Engineer: The target is a YokE-like PH domain-containing protein: MANQEKYAQQMQDAGVCDARGAALCATVKELPDGSFGMVLLGVKGNDLLIYDTNMKSEPLKLMRTIPLKGVTDFSTTSLMGEILKGYTFRFTSDGFTYSFKNCRRQAFLDVLQQEINK

The starting antibody Fv, numbered sequentially along each chain, is: VH: EVQLVESGGGLVQPGGSLRLSCAASGFTFDSPYLNWVRQAPGKGLEWVGQIISHLTNVTTHYAESVKGRFTISRDDSKNSLYLQMNSLKTEDTAVYYCARAKRMAQGFDYWGQGTTVTVSS VL: DIVMTQTPLSLSVTPGQPASISCKSSQSLLYFGDFTFLNWVLQKPGQSPQRLIYEVSRRASGVPDRFSGSGSGTDFTLKISRVEAEDVGVYYCMQSIDLPTFGQGTKLEIK

The two are predicted to dock like this:
């Protein structure tokens, strides 16, 4: 709780995101390269960055950069999970529909939706 | 064609040292998770250690049986993984495999063919 | 360390009959809602190990559908619906939720 600002600054310093923040999520369906599992999503500049991560929420490899200008069909749903487990959301970029779950940072989703709707 | 090829095995006396290499071919060595696994004659698989590439640093982890004696390193420019083994003991006799994990949840998707280390007087 | 316990350690099966291997972990392998870090590895005679199943039930590329994995938490099962001669080898469960550890192995032989 008291360390939330320190964690957010650490992610920004690592280059995962800018001040708009990052979120720990899980894939619902495989990414285009067949990967699935936990991911760290960050908003940076005009992009959404997808990082590999671990159980300590450490950023590992940058897996994909998604330009937010090209994103369509953004939606969130509470039907996929309990509020305690986080939110499920999806969007389409370059013909591929990304779907994520267990995203517990509503403020991040609000930022993401705002950037996509510009 | 994706392949992992181990090399550097051989016969060594107790207390000696040996350096194993694992070279990737057919792909760039861009996995964050690289592992060494060994198999003593007639025995099961035993994880030896891993090297994890984080965004800004690299960490290594080792099985207790080799901690302090073995050191894992990687050289991404040469697509190579290394295992430096010092203070070898007879119980280190095994076939040594390198193994890659693309993602933590997806297991070891590629294994090498193994290289044999024999520690004997 | 998370201890992985397999039963049986040896299994002799008539071709065409089913086989079942149990794996039990000393700690839950479930993380982040629905990811379970349980894998199965096959080592055929004279060969290096190969991935068989990951994330409990997901078959690796090229693995026939007669292989299936199931289980949750700490209790897992690998099943072969109809054993064939090419299935001989040693089967290992492996956890990857923490520093990887293997079960003792189950040697499958044809009667």
């Amino acid at each position: 709780m008291a360390n939330q600002e320190k964690y957010a600054q650490q992610m920004q310093d690592a280059g995962v995101c800018d001040a708009r923040g990052a979120a720990l999520c899980a894939t619902v369906k495989e990414l285009p390269d067949g990967s699935f599992g936990m991911v760290l999503l960050g908003v940076k500049g005009n992009d959404l960055l997808i990082y590999d991560t671990n159980m300590k929420s450490e950023p590992l490899k940058l897996m994909r950069t998604i330009p937010l200008k090209g994103v369509t069909d953004f939606s969130t749903t509470s039907l996929m999970g309990e509020i305690l487990k986080g939110y499920t959301f999806r969007f389409t970029s370059d013909g591929f529909t990304y779907s994520f779950k267990n995203c517990r940072r509503q403020a991040f989703l609000d930022v993401l939706q705002q950037e996509i709707n510009k | 064609e994706v392949q992992l090829v181990e090399s550097g095995g051989g016969l060594v006396q107790p207390g000696g040292s040996l350096r194993l290499s694992c070279a990737a071919s057919g792909f760039t060595f861009d996995s964050p998770y690289l592992n060494w696994v060994r198999q003593a004659p007639g025995k099961g698989l035993e994880w030896v250690g891993q090297i994890i590439s984080h965004l800004t640093n690299v960490t290594t982890h080792y099985a207790e049986s080799v901690k302090g004696r073995f050191t894992i390193s990687r050289d991404d420019s040469k697509n190579s993984l290394y295992l430096q083994m010092n203070s070898l003991k007879t119980e280190d006799t095994a076939v040594y495999y390198c193994a890659r994990a693309k993602r933590m949840a997806q297991g070891f998707d590629y294994w090498g063919q193994g290289t044999t280390v024999t520690v004997s007087s | 360390d998370i201890v992985m316990t397999q039963t049986p350690l040896s299994l002799s099966v008539t071709p065409g009959q089913p086989a079942s291997i149990s794996c039990k972990s000393s700690q839950s392998l479930l993380y982040f809602g629905d990811f379970t870090f349980l894998n199965w590895v096959l080592q055929k005679p004279g060969q290096s190990p190969q991935r068989l199943i990951y994330e409990v039930s997901r078959r690796a590329s090229g693995v026939p559908d007669r292989f299936s994995g199931s289980g949750s938490g700490t209790d897992f099962t690998l099943k072969i619906s109809r054993v064939e001669a090419e299935d001989v080898g040693v089967y290992y469960c492996m956890q990857s939720i923490d520093l990887p550890t293997f079960g003792q192995g189950t040697k499958l032989e044809i009667k």

Analyst: All structures and binding effects here are a prediction model's presumably reasonable guesses, not measurements.

Engineer: Heavy Tyr33 rests against target Leu60, and heavy Ala105 grazes target Phe36. True or false: heavy Y33S+A105S would boost affinity for the target.

Analyst: False; predicted affinity goes down, so the start remains the parent sequence. This design cannot be placed reliably on the target. Losing the ring against target Leu60 may hurt, but either serine could be responsible.

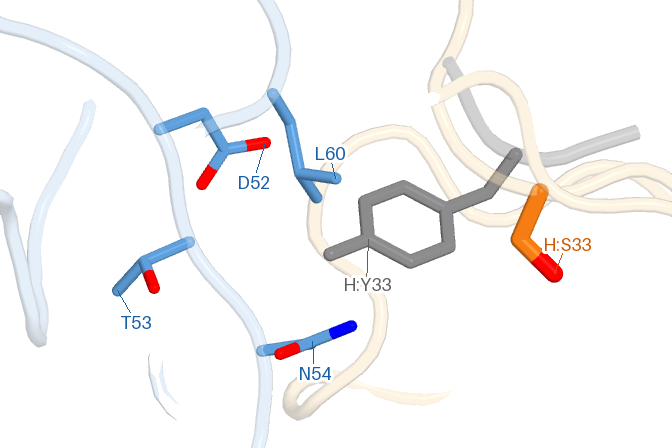
Heavy Y33S near target Asp52, Asn54 and Leu60, with the old side chain gray, the new one orange and target residues blue. In every panel, a dashed line is a polar contact in that particular model; the description keeps to bonds found in a majority of the models.

Engineer: Heavy Tyr33 meets target Leu60, while light Phe32 lies against target Leu24, Cys25, Ala26, Met38 and Asn102. Any binding benefit from heavy Y33W + light F32N?

Analyst: Yes, a predicted benefit, and this becomes the parent sequence. Heavy Trp33 keeps target Leu60, reaches target Asn54 and hydrogen-bonds to target Asp52. Light Asn32 only brushes target Asn102. The indole, a broad ring with an NH donor, plausibly outweighs the lost light-chain packing, though the changes come together.

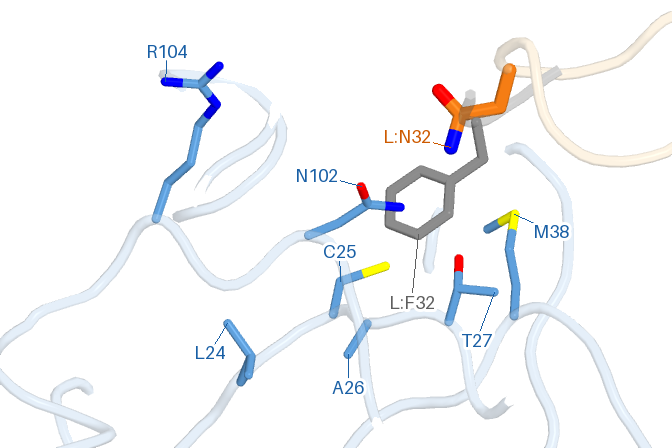
Light F32N beside target Leu24, Ala26, Met38 and Asn102.

Engineer: Heavy Trp33 now bonds to target Asp52, and heavy Leu55 contacts target Tyr51 and Pro59. Explain what heavy W33Y+L55V does to binding.

Analyst: It is predicted to impair binding. The tyrosine keeps target Leu60 and bonds to the target Thr53 backbone, but loses target Asp52 and Asn54. The valine preserves leucine's contacts, including a backbone hydrogen bond with target Pro59, and adds target Ala14 and Leu60. Losing tryptophan seems the likelier cost.

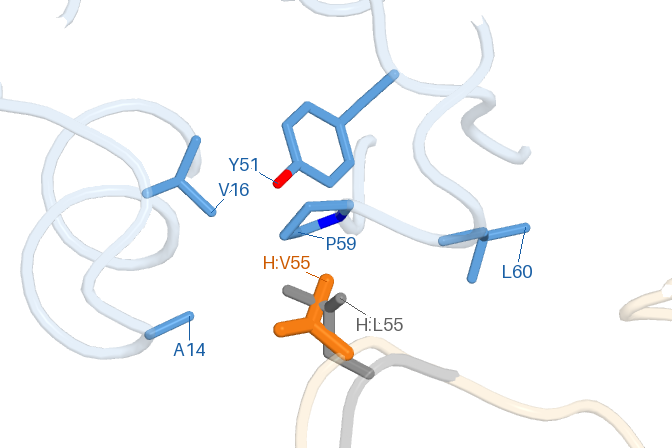
Heavy L55V among target Ala14, Tyr51, Pro59 and Leu60.

Engineer: Heavy Ser53 skims target Leu60, near where heavy Leu55 meets target Tyr51 and Pro59. Is heavy S53Y+L55V expected to increase affinity?

Analyst: No; essentially no change is expected, and the parent sequence stays. Heavy Tyr53 hardly reaches target Leu60 and Lys61. Heavy Val55 keeps the backbone bond and sits against target Ala14, Val16, Tyr51 and Pro59. Valine appears tolerated, which further implicates heavy W33Y in the previous design.

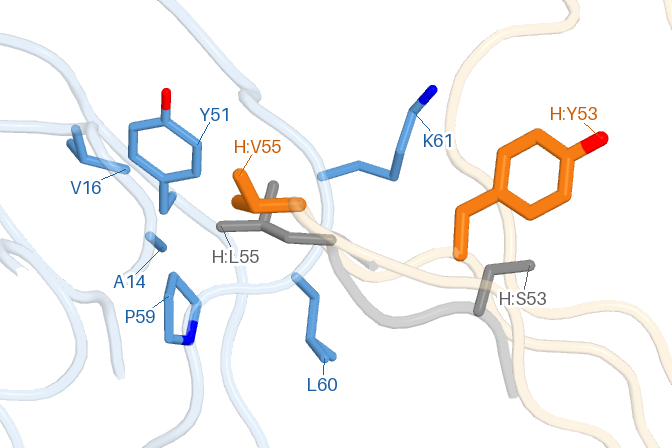
Heavy S53Y+L55V with target Ala14, Val16, Tyr51, Pro59 and Lys61.

Engineer: Heavy Trp33 spans target Asp52, Asn54 and Leu60, and light Tyr54, in the framework, touches target Phe36. Would heavy W33I + light Y54L bind any differently from the parent sequence?

Analyst: Yes, more weakly, by prediction. The isoleucine scarcely reaches target Asp52, and the leucine has no stable contact. Heavy Met104 also shifts from target Met55 to Leu60. Hydrophobicity alone probably cannot replace the reach of these rings.

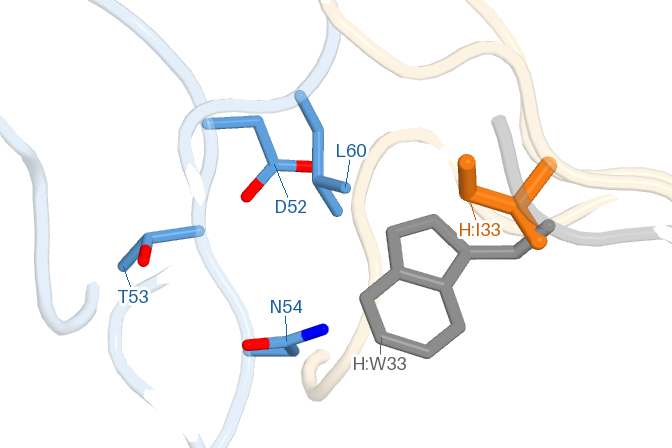
Heavy W33I near target Asp52, Asn54 and Leu60.

Engineer: Light Phe35 in CDR-L1 covers target Thr27, Phe36 and Gly37, and light Arg58 in CDR-L2 leans on target Phe36. What happens to binding with light F35P+R58Q?

Analyst: It likely goes down sharply. No dependable pose emerges, so the new contacts are unknown. Both changes may strip packing from target Phe36, and proline could also distort its loop.

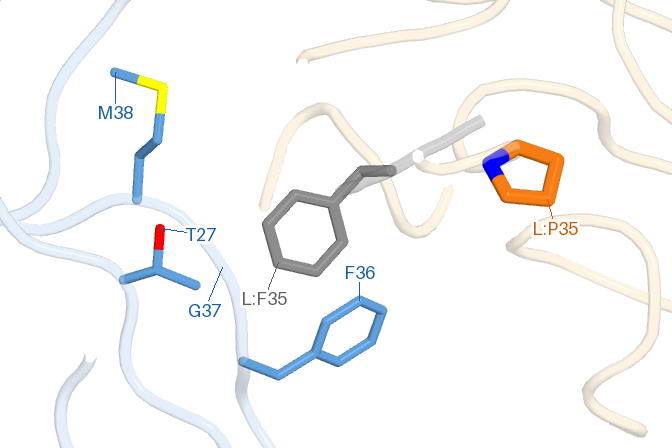
Light F35P, laid onto the parent sequence's pose, with target Thr27, Phe36, Gly37 and Met38.

Engineer: Heavy Trp33 has its bond to target Asp52, and light Tyr31 lies against target Met38 and Met55. True or false: heavy W33F + light Y31M would boost affinity.

Analyst: False; computed affinity falls steeply. Heavy Phe33 retains only target Leu60, and its ring cannot donate a hydrogen bond. Light Met31 still touches both methionines. The visible loss again suggests that the indole matters, although removing the light-chain ring may contribute.

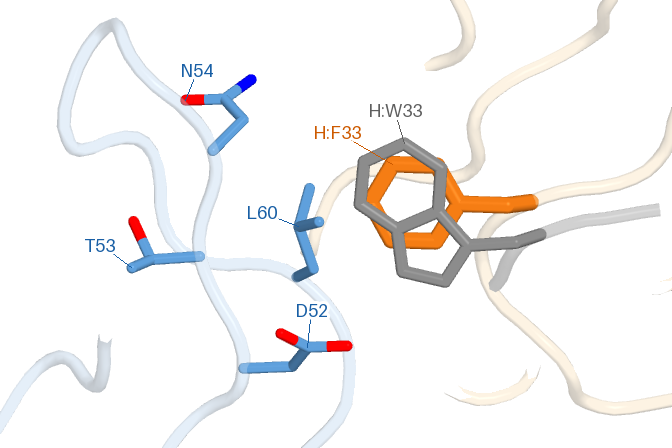
Heavy W33F beside target Asp52, Asn54 and Leu60.

Engineer: Heavy Ser53 grazes target Leu60. Heavy Arg103 in CDR-H3 forms a salt bridge with target Asp52, touches target Met63, and hydrogen-bonds to target Ser35 and the backbone of target Phe36 and Met38. Any binding benefit from heavy S53P+R103F?

Analyst: None. It's a predicted liability. The proline stays peripheral, while the phenylalanine rests on target Ser35 and Met63 without any of arginine's polar bonds. Heavy Pro32 also loses target Leu60 and Lys61. Salt bridges gained elsewhere apparently cannot compensate.

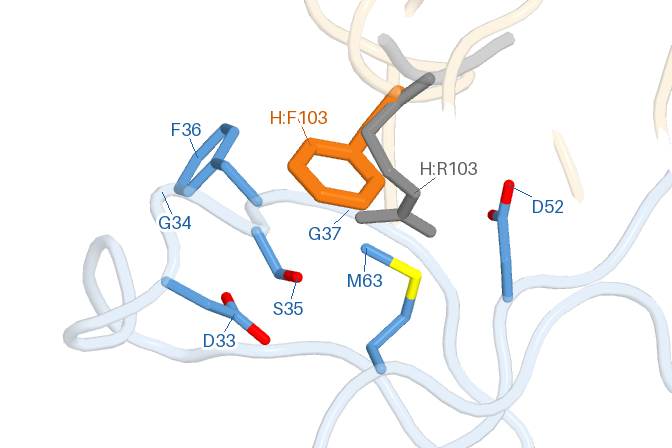
Heavy R103F among target Ser35, Phe36, Asp52 and Met63.

Engineer: Heavy Ile52 touches target Leu60, while light Asp34 pairs with target Lys101 and hydrogen-bonds to target Asn102. Explain what heavy I52A + light D34R does to binding.

Analyst: It severely impairs modelled binding, and the placement is too uncertain to read contacts from. Arginine presumably turns attraction to target Lys101 into repulsion, while alanine offers less surface to target Leu60.

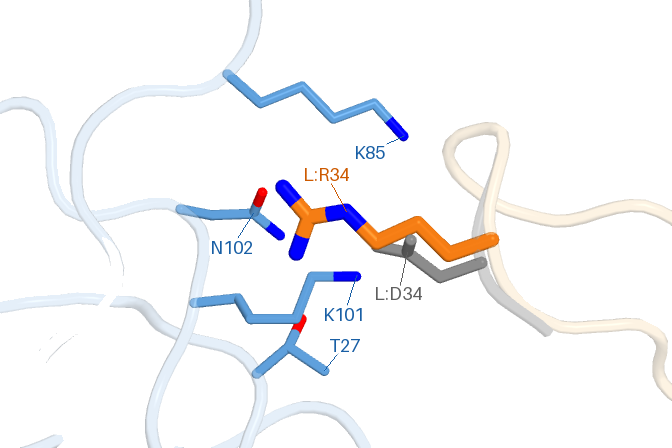
Light D34R, laid onto the parent sequence's pose, near target Lys101 and Asn102.

Engineer: Heavy Ser31 just reaches target Lys61, and light Phe37 contacts target Met55. Is heavy S31K + light F37L expected to increase affinity?

Analyst: No; a decrease is expected. Heavy Lys31 remains marginal, and light Leu37 makes no lasting contact. Target Lys61 loses its bond to the heavy Asp30 backbone and now lies near heavy Arg74. Crowded positive charges and thinner packing around target Met55 could both matter.

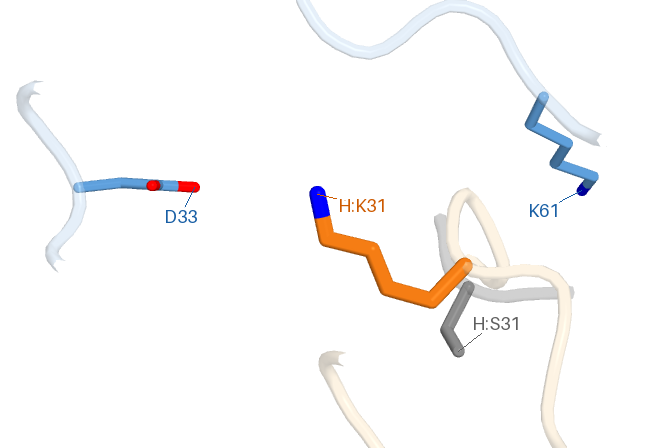
Heavy S31K with target Asp33 and Lys61.

Engineer: Heavy Met104 in CDR-H3 and light Ile97 in CDR-L3 both touch target Met55. Would heavy M104K + light I97Y bind any differently from the parent sequence?

Analyst: Yes, more strongly in the prediction, so both changes carry forward. Both new residues still meet target Met55. Elsewhere, heavy Ala105 settles against target Phe36, and light Asp34 trades its bond to target Asn102 for packing with target Thr27. Lysine's hydrocarbon stem and tyrosine's ring may suit the methionine, but the contacts don't clearly explain the gain.

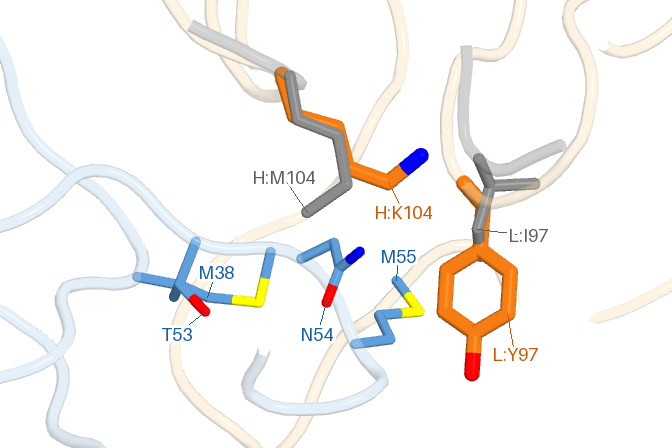
Heavy M104K + light I97Y around target Met38, Asn54 and Met55.

Engineer: Heavy Ser31 and Ser53 make only glancing contact with target Lys61 and Leu60, respectively. What happens to binding with heavy S31T+S53T?

Analyst: It likely stays put, and neither change is kept. Heavy Thr31 has no consistent contact and heavy Thr53 still skims target Leu60, though heavy Asp30 gains a salt bridge to target Lys61. Extra methyl groups at the rim probably bury little surface.

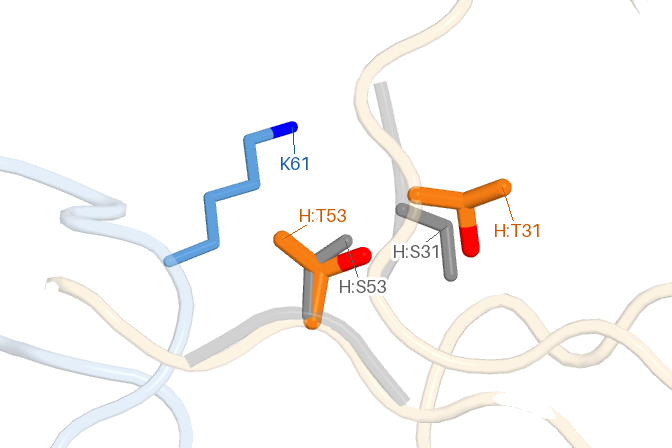
Heavy S31T+S53T near target Lys61.

Engineer: In CDR-H3, heavy Lys102 forms a salt bridge with target Asp33, and heavy Ala105 sits against target Phe36. True or false: heavy K102N+A105L would boost affinity.

Analyst: True, predicted affinity goes up, making this the parent sequence. Heavy Asn102 gives up the salt bridge but hydrogen-bonds to target Ser35, and heavy Leu105 lies against target Phe36. Heavy Gln106 gains a bond to the target Gly34 backbone, and light Phe35 adds target Ala26 and Met38. Together, the changes may seat the antibody more snugly around this target loop.

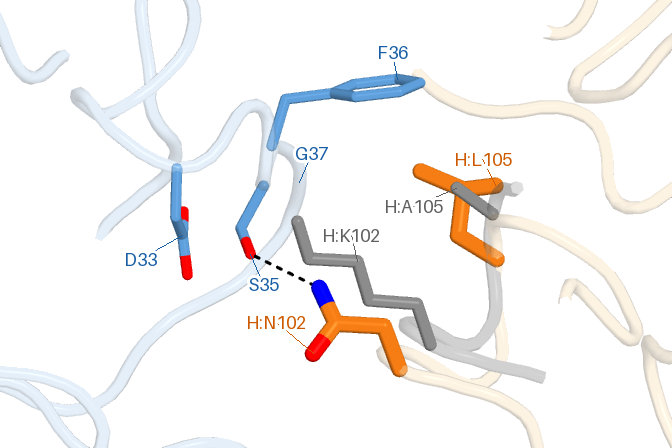
Heavy K102N+A105L beside target Asp33, Ser35 and Phe36.

Engineer: Heavy Pro32 touches target Leu60 and Lys61, while light Phe35 covers target Ala26, Phe36, Gly37 and Met38. Any binding benefit from heavy P32Y + light F35W?

Analyst: None. It's a large predicted liability. Heavy Tyr32 finds no steady partner, and light Trp35 gains target Leu24 but leaves target Phe36 and Gly37. The heavy chain's bonds to target Gly34 and Ser35 also disappear. The added bulk probably shifts the whole fit.

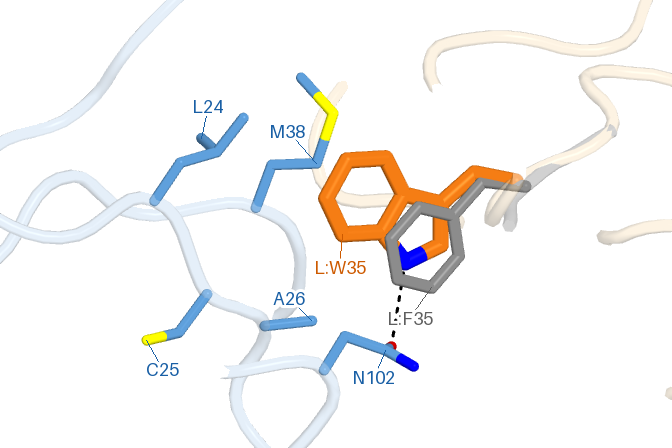
Light F35W, with the parent sequence laid onto the new pose, near target Leu24, Ala26 and Met38.

Engineer: Heavy Ser53 brushes target Leu60 and Lys61, and light Tyr97 rests on target Met55. Explain what heavy S53A + light Y97P does to binding.

Analyst: It greatly impairs predicted binding. The alanine contacts target Lys61 and the proline still meets target Met55, while heavy Asn102 loses its bond to target Ser35. That hardly explains so large a drop. Since heavy position 53 seems to tolerate tyrosine and threonine, proline reshaping CDR-L3 is a reasonable suspicion.

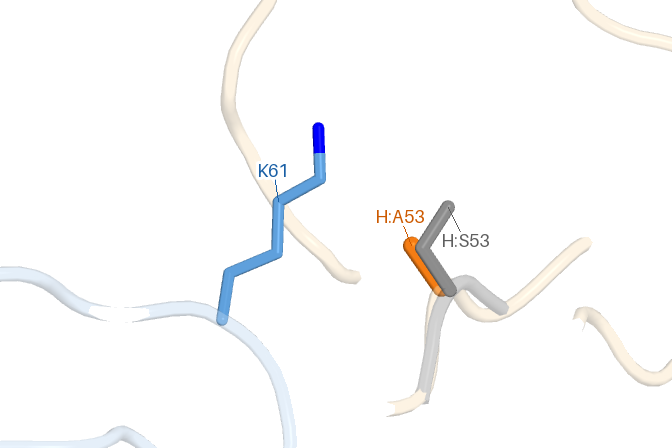
Heavy S53A beside target Lys61.

Engineer: Heavy Thr56 grazes target Ala14, and light Phe35 spans target Ala26 and Phe36 through Met38. Is heavy T56M + light F35H expected to increase affinity?

Analyst: No; a large decrease is expected. Heavy Met56 makes fuller contact with target Ala14, but light His35 retains only target Gly37. A smaller, more polar ring probably covers this nonpolar patch poorly.

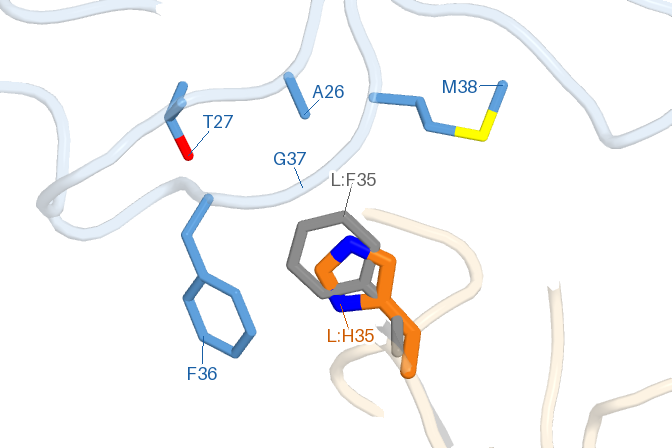
Light F35H among target Ala26, Phe36, Gly37 and Met38.

Engineer: Which design comes out best overall?

Analyst: The one carrying heavy Y33W+K102N+M104K+A105L and light F32N+I97Y. It has a confidently modelled interface and is predicted to bind far better than the start: VH: EVQLVESGGGLVQPGGSLRLSCAASGFTFDSPWLNWVRQAPGKGLEWVGQIISHLTNVTTHYAESVKGRFTISRDDSKNSLYLQMNSLKTEDTAVYYCARANRKLQGFDYWGQGTTVTVSS VL: DIVMTQTPLSLSVTPGQPASISCKSSQSLLYNGDFTFLNWVLQKPGQSPQRLIYEVSRRASGVPDRFSGSGSGTDFTLKISRVEAEDVGVYYCMQSYDLPTFGQGTKLEIK

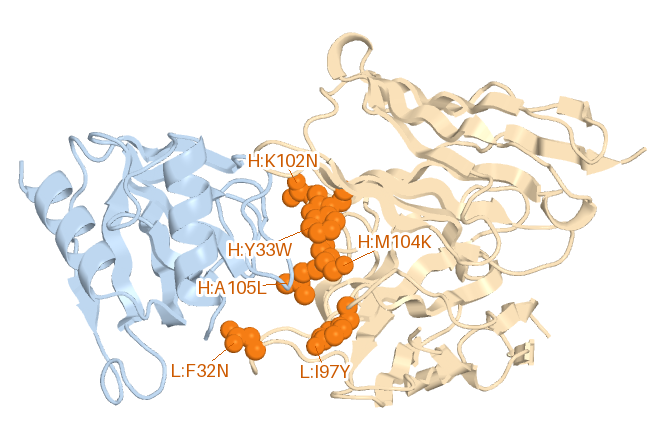
The whole final complex, with the target pale blue, the binder pale orange and side chains that differ from the start as orange spheres.

Engineer: What does this target want from a binder?

Analyst: The changes come in pairs, so single-position preferences are inferences. The predictions favor two partners for target Asp52: tryptophan at heavy 33, which also covers target Asn54 and Leu60, and arginine at heavy 103, which also bonds to the target backbone. Light Asp34 supplies a negative charge for target Lys101.

Around target Phe36, they favor heavy Leu105 and light Phe35, Tyr54 and Arg58, with heavy Asn102 and Gln106 hydrogen-bonding to the same loop. Target Met55 suits aromatic rings at light 31, 37 and 97 alongside heavy Lys104. Heavy Pro32 and Ile52 cover target Leu60, and either leucine or valine at heavy 55 keeps the backbone bond to target Pro59.

Heavy 53 appears fairly permissive, and light 32 can do without its ring. The predictions disfavor designs that shrink heavy Trp33, replace heavy Arg103 or light Phe35, add positive charge near target Lys61 or Lys101, or put proline at light 35 or 97.